# Shaping a minibinder against the sigma factor SigW

The site on the ECF RNA polymerase sigma factor SigW poses a problem of mixed chemistry. Its mostly helical surface sets leucines and alanines among arginines, aspartates and a tyrosine. A binder has to cover the nonpolar parts while leaving the polar groups with partners or access to water.

Target sequence: MTVTREPRLGEPPPGETADRPERPDRGEAIDFDGLYHAHFRSLTLQLAAYCGDLSQAQDLVQEAFCRAFARWSRVSRYDDPVAWVRRVAWNLATSRWRRLRTAQSWLHRQREEHVPGPGPDRVALTAALAQLPTPQRRAVVLHYLADLSVVQIAEQEGVPEGTVKSWLHRGRAALAAQLTTTNEVNHHD

Starting binder, a helical miniprotein of 65 residues: PITFVEYLENEASPETREIFLDRLASLIVRESGSGETKEEVKEKLKKMSIKEQYKLFLYYIAKSQ

Here is the predicted structure of the unmutated complex.
Amino acid sequence: MTVTREPRLGEPPPGETADRPERPDRGEAIDFDGLYHAHFRSLTLQLAAYCGDLSQAQDLVQEAFCRAFARWSRVSRYDDPVAWVRRVAWNLATSRWRRLRTAQSWLHRQREEHVPGPGPDRVALTAALAQLPTPQRRAVVLHYLADLSVVQIAEQEGVPEGTVKSWLHRGRAALAAQLTTTNEVNHHD
Amino acid sequence: PITFVEYLENEASPETREIFLDRLASLIVRESGSGETKEEVKEKLKKMSIKEQYKLFLYYIAKSQ
Repeated sequence: MTVTREPRLGEPPPGETADRPERPDRGEAIDFDGLYHAHFRSLTLQLAAYCGDLSQAQDLVQEAFCRAFARWSRVSRYDDPVAWVRRVAWNLATSRWRRLRTAQSWLHRQREEHVPGPGPDRVALTAALAQLPTPQRRAVVLHYLADLSVVQIAEQEGVPEGTVKSWLHRGRAALAAQLTTTNEVNHHD
Repeated sequence: PITFVEYLENEASPETREIFLDRLASLIVRESGSGETKEEVKEKLKKMSIKEQYKLFLYYIAKSQ
């Protein structure tokens, strides 16, 4: 059975008004429904930029929120519940991409075929993020779209800060090279 | 598969486009040194196409150091 709209998670329990223990009102504590509506679109934007597949991005973010719902009593008490959801969503995306890349690698070895980067035309530039190597693309999206610091990215990804700095440096350099290559094609020399 | 720009142009909600615009404006304020407020930058960006906004996003990422 499929529900077009999931039940409103985070609604006050039925007894909140009269015969229940004192609880903070919704303005003092984040509820699941509030977290979902505040962050679903931002996370979808991030994953769409990372994986280049909107349907997959929406599914992965939805799955991450479903996992948060299943664990809401714990997740709601974390210092930063959205960071937990983002980490899950990005882990799911990374695992999914890893499986796809393994399959493509196997086919590539058999066919000597690789995914070529787009050419230097305008279409190629519009796909520039997708052309970044996976670690660099992940770091760039987390830093510039998700607004995470180097320290926060390092914590989320389980790597040293120096590794994140290297990923960002190389990602920026790769984008700069793509922009320069586009300019060179547009030059008559 | 669709590109990120195609997503922003064709499938993203107005609210999602606003999230991107806000992030781009913040990046420009940080990297341009112009002294413009984020709101002033956002008003300029709203006059641009999504493709133009995306190209500025790439440019300012590449420029940031």

All structures here are computed, and each change in binding reflects how a structure prediction model rates the interface, with nothing measured. Substitutions are always in the binder, and each design is compared with the parent sequence, meaning the best one so far.

## The middle helices and the aromatic residues

What happens with tryptophan in place of Arg23, on helix 2, and methionine in place of Tyr59, on helix 4?

Prediction: The modelled interface deteriorates sharply, and the binder can no longer be placed reliably. Arg23 forms a salt bridge with target Asp147 and a hydrogen bond to the backbone of target Tyr144, while Tyr59 only grazes target Leu179. Losing the arginine is the likelier cause, though the substitutions are not separated here.

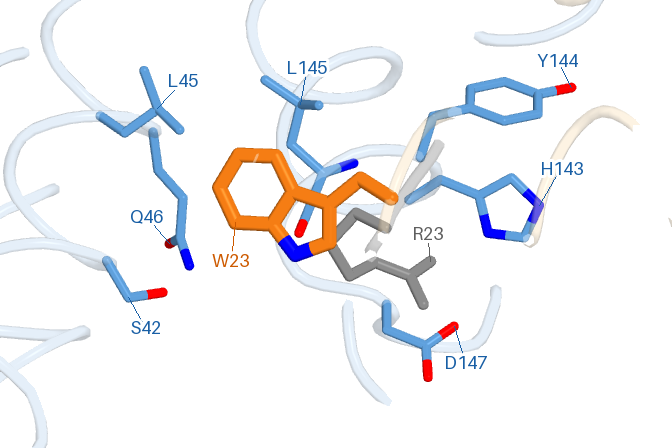
Tryptophan in place of Arg23 near target Tyr144, Leu145 and Asp147, with the old side chain gray, the new one orange and target residues blue. Dashes in these pictures mark polar contacts in a single prediction; the discussion ignores those that don't recur across predictions.

How does arginine in place of Tyr54, on helix 4, fare?

Prediction: Here the modelled interface deteriorates severely, leaving no dependable binding arrangement. The tyrosine lies against target Thr126 and hydrogen-bonds to its backbone. A flexible, charged chain is probably a poor substitute for a ring on this leucine-flanked stretch.

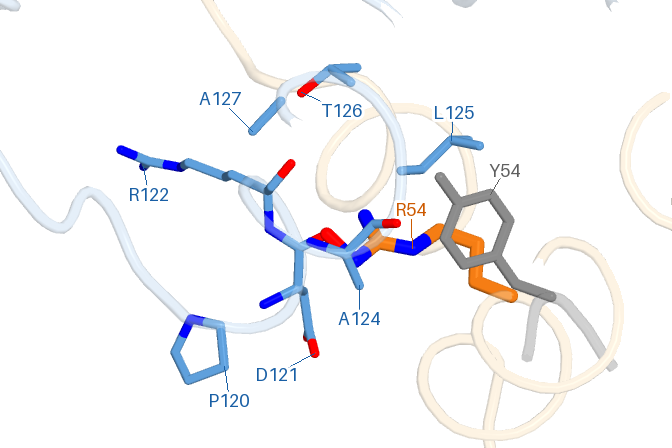
Arginine in place of Tyr54, with target Arg122, Leu125 and Thr126.

What about lysine in place of Tyr7, on helix 1, with asparagine in place of Tyr54?

Prediction: The modelled interface deteriorates. Tyr7 covers target Leu45, Ala48 and Leu54, whereas lysine finds no lasting partner. Asn54 meets target Leu125 instead of Thr126. The binder shifts, and although its Lys51 reaches target Asp121, its Phe4 leaves target Leu45, Ala48 and Ala49. Either lost ring could be responsible.

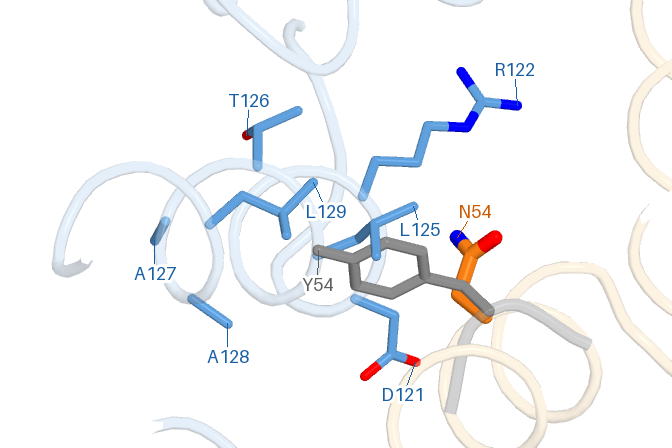
Asparagine in place of Tyr54, with target Leu125, Thr126 and Leu129.

What follows from phenylalanine in place of Tyr7 and leucine in place of Phe57, on helix 4?

Prediction: This pair makes the modelled interface deteriorate. Phe7 keeps target Ala48 and Leu54 but loses Leu45. Phe57 rests on target Tyr144 and Leu145, while the smaller leucine only brushes Leu145. Both substitutions preserve hydrophobic character yet give up contact, suggesting that shape matters too.

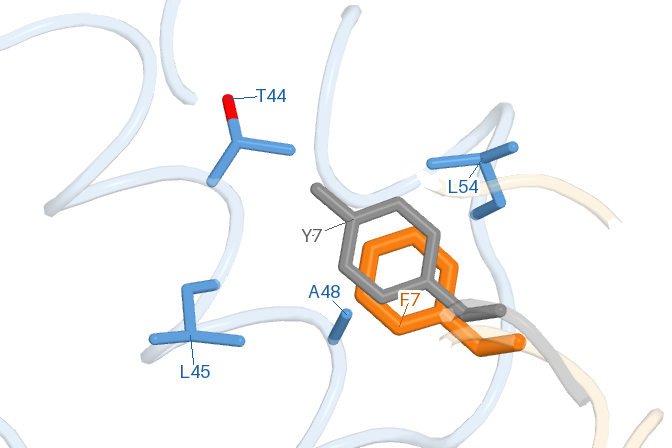
Phenylalanine in place of Tyr7, with target Leu45, Ala48 and Leu54.

## Helix 4, the tail and helix 2

What is the effect of glycine in place of Ala62, late in helix 4?

Prediction: The modelled interface deteriorates greatly. The alanine's methyl group sits against target Leu175 and Ala176, and glycine leaves only faint contact with target Arg172 and Ala176. It probably opens a gap, and its flexibility may also loosen the helix.

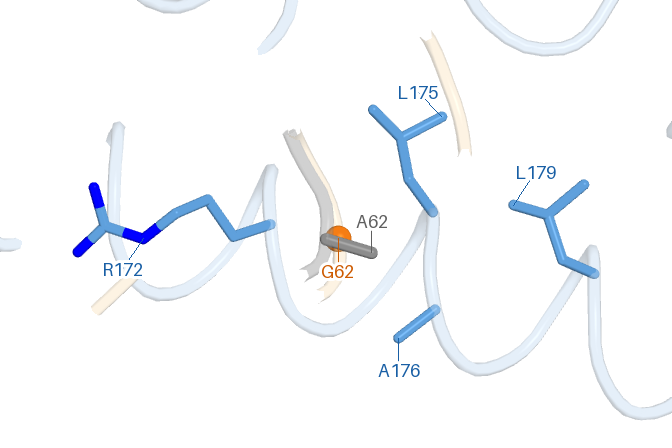
Glycine in place of Ala62, with target Arg172, Leu175 and Ala176.

How does the binder respond to proline in place of Arg23?

Prediction: There is a large deterioration in the modelled interface. Proline still touches target Leu145 but supplies neither the salt bridge nor the hydrogen bond. Binder Leu8 gains target Leu45, while binder Tyr7, Glu11 and Thr16 each lose contact. Helix distortion may compound the loss of arginine's polar bonds.

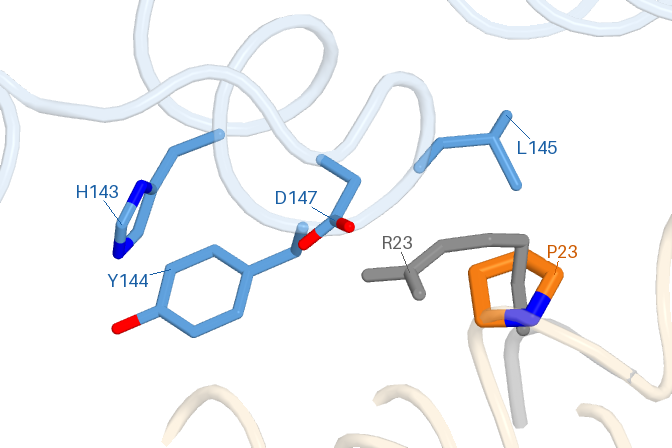
Proline in place of Arg23, with target Tyr144, Leu145 and Asp147.

What comes of arginine in place of Ser64, in the C-terminal tail?

Prediction: The modelled interface deteriorates markedly. Serine nestles against target Tyr144 and hydrogen-bonds to it, while its backbone bonds to target Arg172. Arginine hardly reaches either. It is plausibly too long for this spot, and it brings positive charge near another arginine.

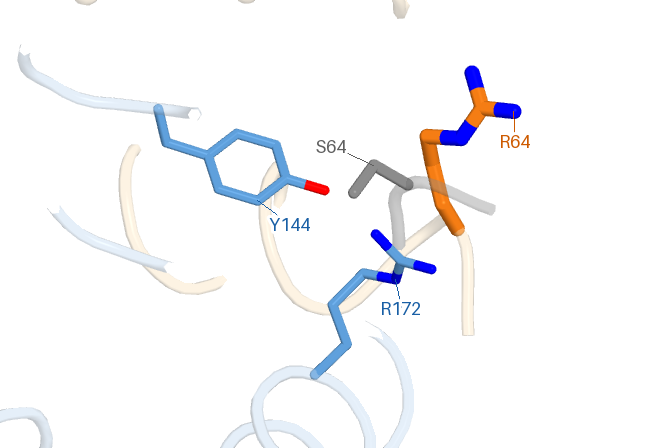
Arginine in place of Ser64, with target Tyr144 and Arg172.

And arginine in place of Lys55, on helix 4?

Prediction: The modelled interface improves, and this design becomes the parent sequence. Both side chains lie against target Leu125, so the contacts do not explain the gain. Arginine's broad, flat end may cover the leucine better while keeping the positive charge.

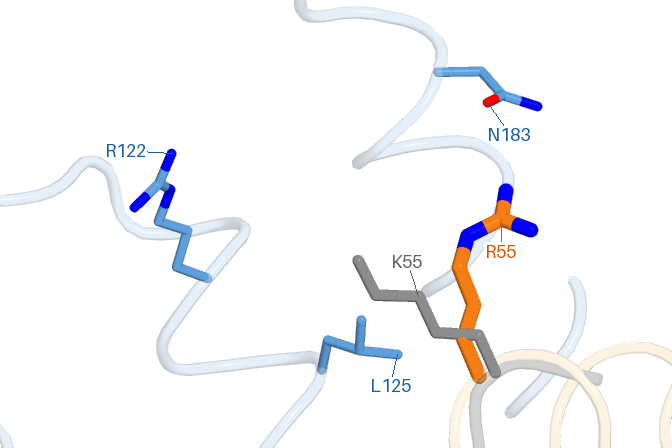
Arginine in place of Lys55, with target Arg122, Leu125 and Asn183.

What does methionine in place of Phe57 do?

Prediction: With methionine, the modelled interface deteriorates steeply. Contact with target Leu145 remains, but that with target Tyr144 disappears, as it does with leucine. An aromatic ring seems better able to span the two.

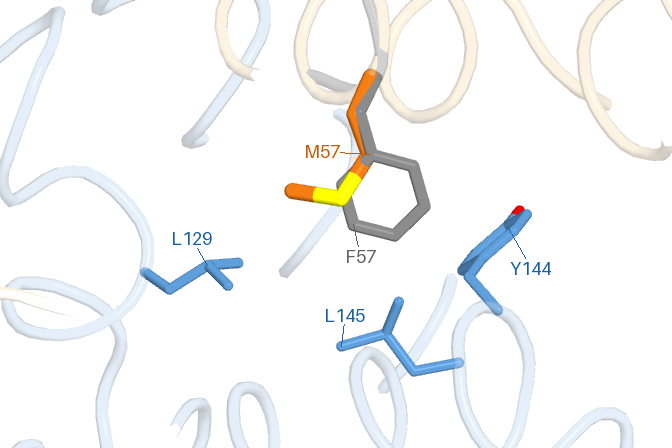
Methionine in place of Phe57, with target Leu129, Tyr144 and Leu145.

What results from methionine in place of Phe20, on helix 2, and lysine in place of Ile61, on helix 4?

Prediction: The modelled interface deteriorates drastically, and the binder's position becomes uncertain. Phe20 bridges target Leu45 and Leu145, and Ile61 fits among target Val140, Tyr144 and Leu175. Burying a charge there should be costly, but the lost ring may contribute as well.

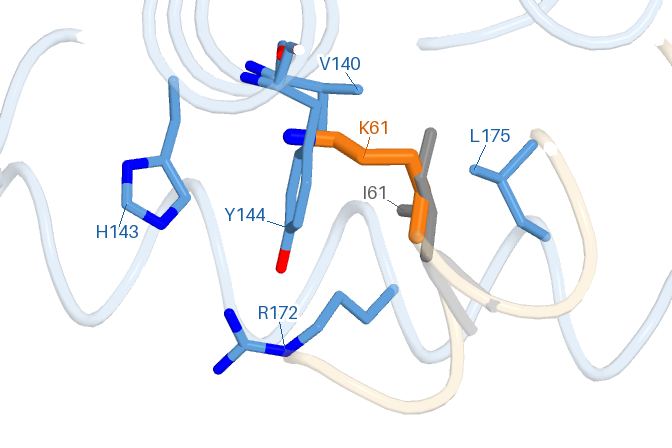
Lysine in place of Ile61, laid onto the earlier design's pose, with target Val140, Tyr144 and Leu175.

How do glutamate in place of Leu27, on helix 2, and methionine in place of Arg55 work out?

Prediction: Together they make the modelled interface deteriorate heavily, with no trustworthy placement of the binder. In the parent sequence, Leu27 leans on target Tyr144 and Arg55 on target Leu125. Glutamate puts a charge at a nonpolar contact and methionine removes one nearby on helix 4, but their effects cannot be told apart.

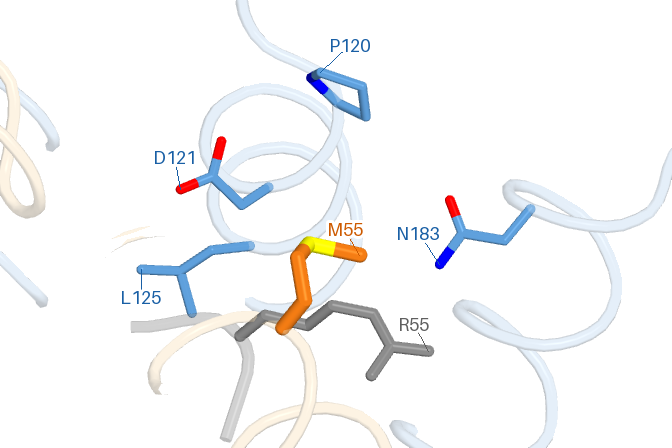
Methionine in place of Arg55, with target Asp121, Leu125 and Asn183.

## Helix 2 and the chain ends

What happens with glutamine in place of Glu15, early in helix 2?

Prediction: The modelled interface is essentially unchanged, and the parent sequence stays. Glutamate only skims target Arg41, while glutamine settles against it. Binder Arg55 gains a hydrogen bond to target Asn183, and binder Leu58 trades target Leu125 for Leu179. The negative charge at position 15 appears dispensable.

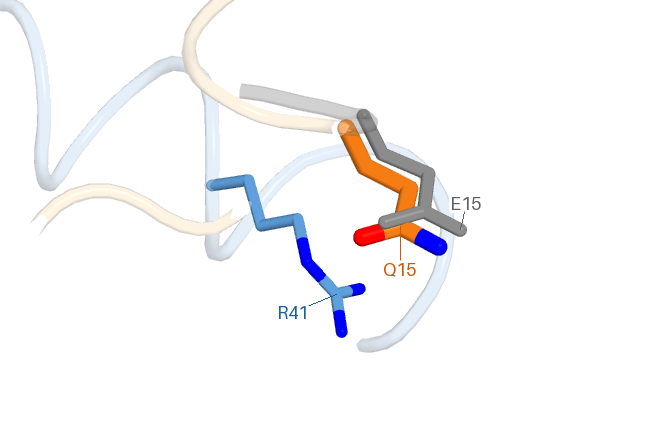
Glutamine in place of Glu15, with target Arg41.

What about histidine in place of Ile2, in the opening loop, and isoleucine in place of Phe4, on helix 1?

Prediction: The modelled interface deteriorates. Ile2 touches target Leu54, but histidine merely grazes target Gly52. Ile4 retains target Leu45 and Ala49 while losing Ala48, and binder Leu58 swaps target Ala128 for Leu179. Both substitutions reduce coverage of one nonpolar patch, which may account for the decline.

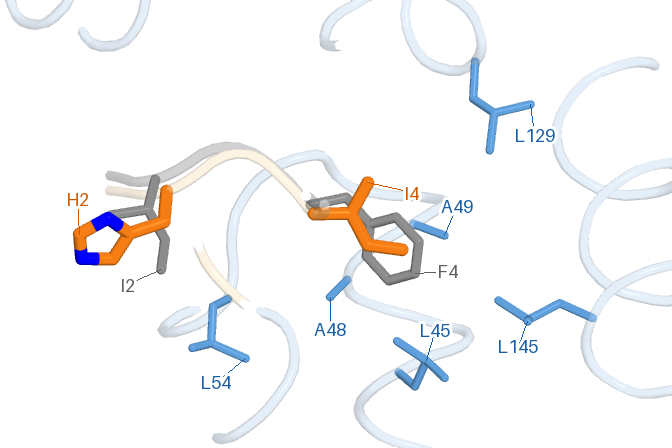
Isoleucine in place of Phe4 and histidine in place of Ile2, with target Leu45, Ala48, Ala49 and Leu54.

How does serine in place of Arg23 fare?

Prediction: A large deterioration of the modelled interface follows. Serine makes only slight contact with target Tyr144 and Leu145 and cannot reach Asp147, though binder Leu58 picks up target Leu179. Since serine distorts helices far less than proline, this points to arginine's reach and charge as the missing features.

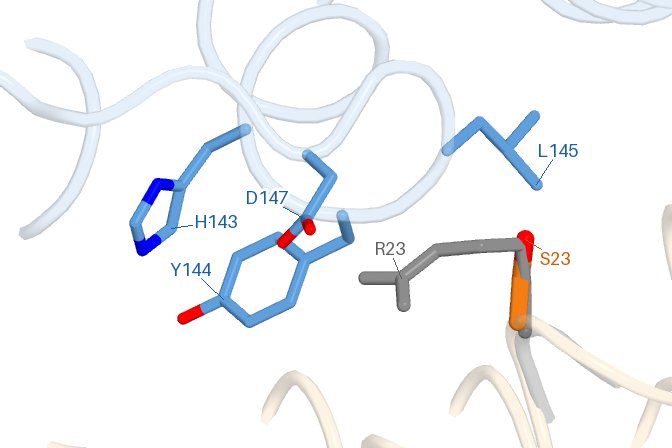
Serine in place of Arg23, with target Tyr144, Leu145 and Asp147.

What follows from asparagine in place of Thr3 and serine in place of Gln65, at opposite ends of the binder?

Prediction: The modelled interface improves, and both substitutions enter the parent sequence. Asn3 keeps threonine's contact with target Thr126 and adds a hydrogen bond to it. Ser65 largely withdraws from target Arg172, which glutamine rests against. The new bond is a plausible cause, but neither substitution is tested alone.

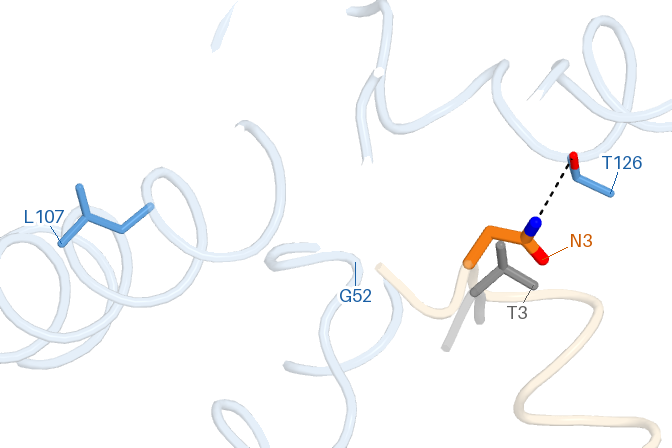
Asparagine in place of Thr3, with target Gly52, Leu107 and Thr126.

## Around target Tyr144 and Leu125

What is the effect of tryptophan in place of Phe57?

Prediction: The modelled interface holds about level, so phenylalanine is retained. Tryptophan preserves contact with target Tyr144 and Leu145 and extends to Leu129. This supports a preference for a ring here, with no evident reward for extra size.

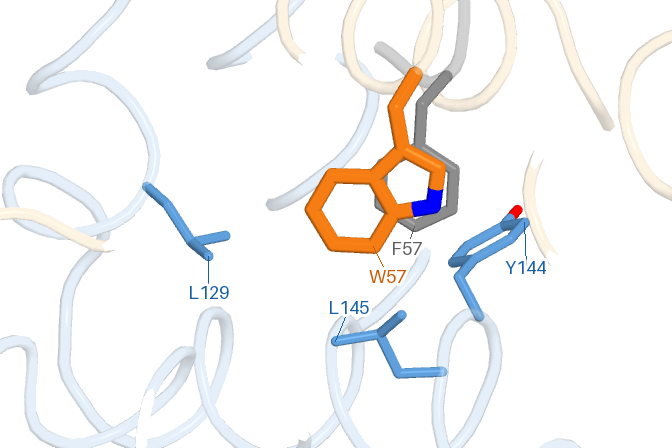
Tryptophan in place of Phe57, with target Leu129, Tyr144 and Leu145.

What comes of tryptophan in place of Leu27 and leucine in place of Tyr59?

Prediction: Overall, the modelled interface deteriorates. Trp27 keeps target Tyr144, hydrogen-bonds to its backbone and adds target His143. Leu59 sits more firmly on target Leu179 than tyrosine does, and binder Pro1 reaches target Leu54. These gains leave the result unexplained, and show that added contact need not help.

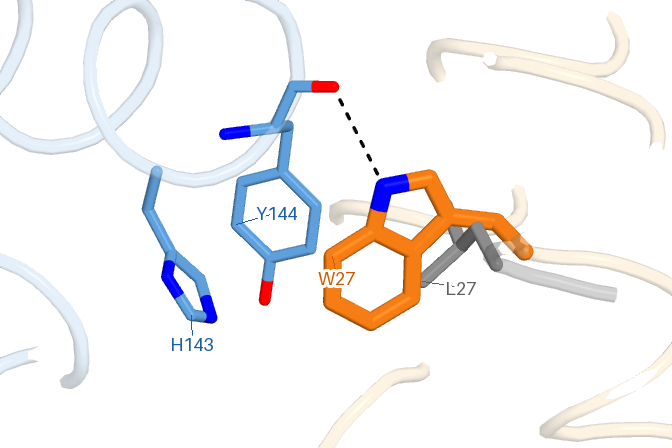
Tryptophan in place of Leu27, with target His143 and Tyr144.

What does leucine in place of Lys51, on helix 4, do?

Prediction: The modelled interface improves, and leucine is kept. Lysine has no stable partner in the parent sequence, whereas leucine lies against target Arg122 and Leu125. Binder Glu9 gains a salt bridge to that arginine, and binder Ile2 gains side-chain contact and a backbone hydrogen bond with target Leu54. Binder Thr16 and Leu58 lose target Leu45 and Ala128, respectively. Adding nonpolar surface and removing a like charge near Arg122 probably both help.

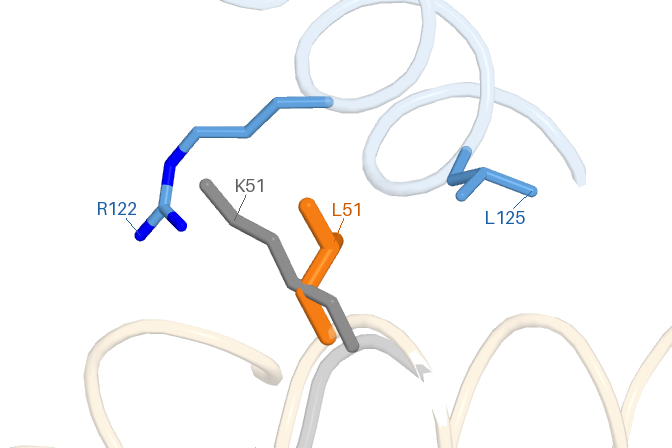
Leucine in place of Lys51, with target Arg122 and Leu125.

## What the target asks of a binder

The best design overall carries Asn3, Leu51, Arg55 and Ser65. Its modelled interface is greatly improved over the start and is predicted with confidence.

Final sequence: PINFVEYLENEASPETREIFLDRLASLIVRESGSGETKEEVKEKLKKMSILEQYRLFLYYIAKSS

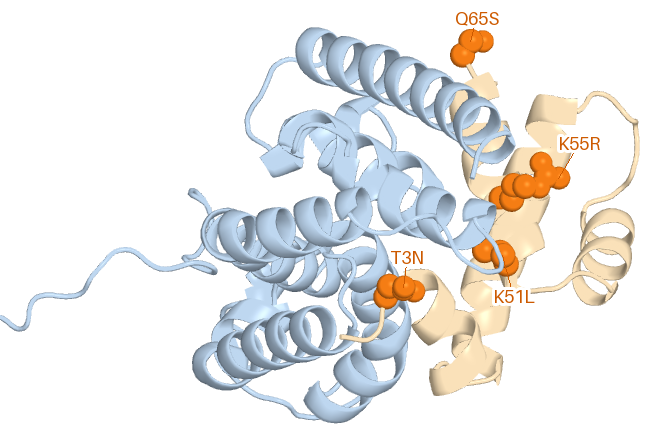
The final complex, with the target pale blue, the binder pale orange and the side chains that differ from the start as orange spheres.

The predictions favor broad nonpolar coverage. Binder Ile2, Phe4 and Tyr7 cover the patch formed by target Leu45, Ala48, Ala49 and Leu54, and binder Phe20 links target Leu45 to Leu145. Around target Tyr144, they favor phenylalanine or tryptophan at binder position 57, alongside Leu27 and Ile61. Evidence for all these positions except 57 comes from paired substitutions.

Near target Leu125, the preferred binder residues are Leu51, Tyr54 and Arg55. The polar anchors are binder Arg23, reaching target Asp147 and the Tyr144 backbone, and the small binder Ser64, bonding to target Tyr144 and Arg172. Binder position 62 does better with alanine than glycine against target Leu175 and Ala176.

The predictions argue against removing Arg23, trading the rings at binder positions 54 and 57 for flexible chains, crowding position 64, or introducing charge at the nonpolar contacts of positions 7, 27 and 61.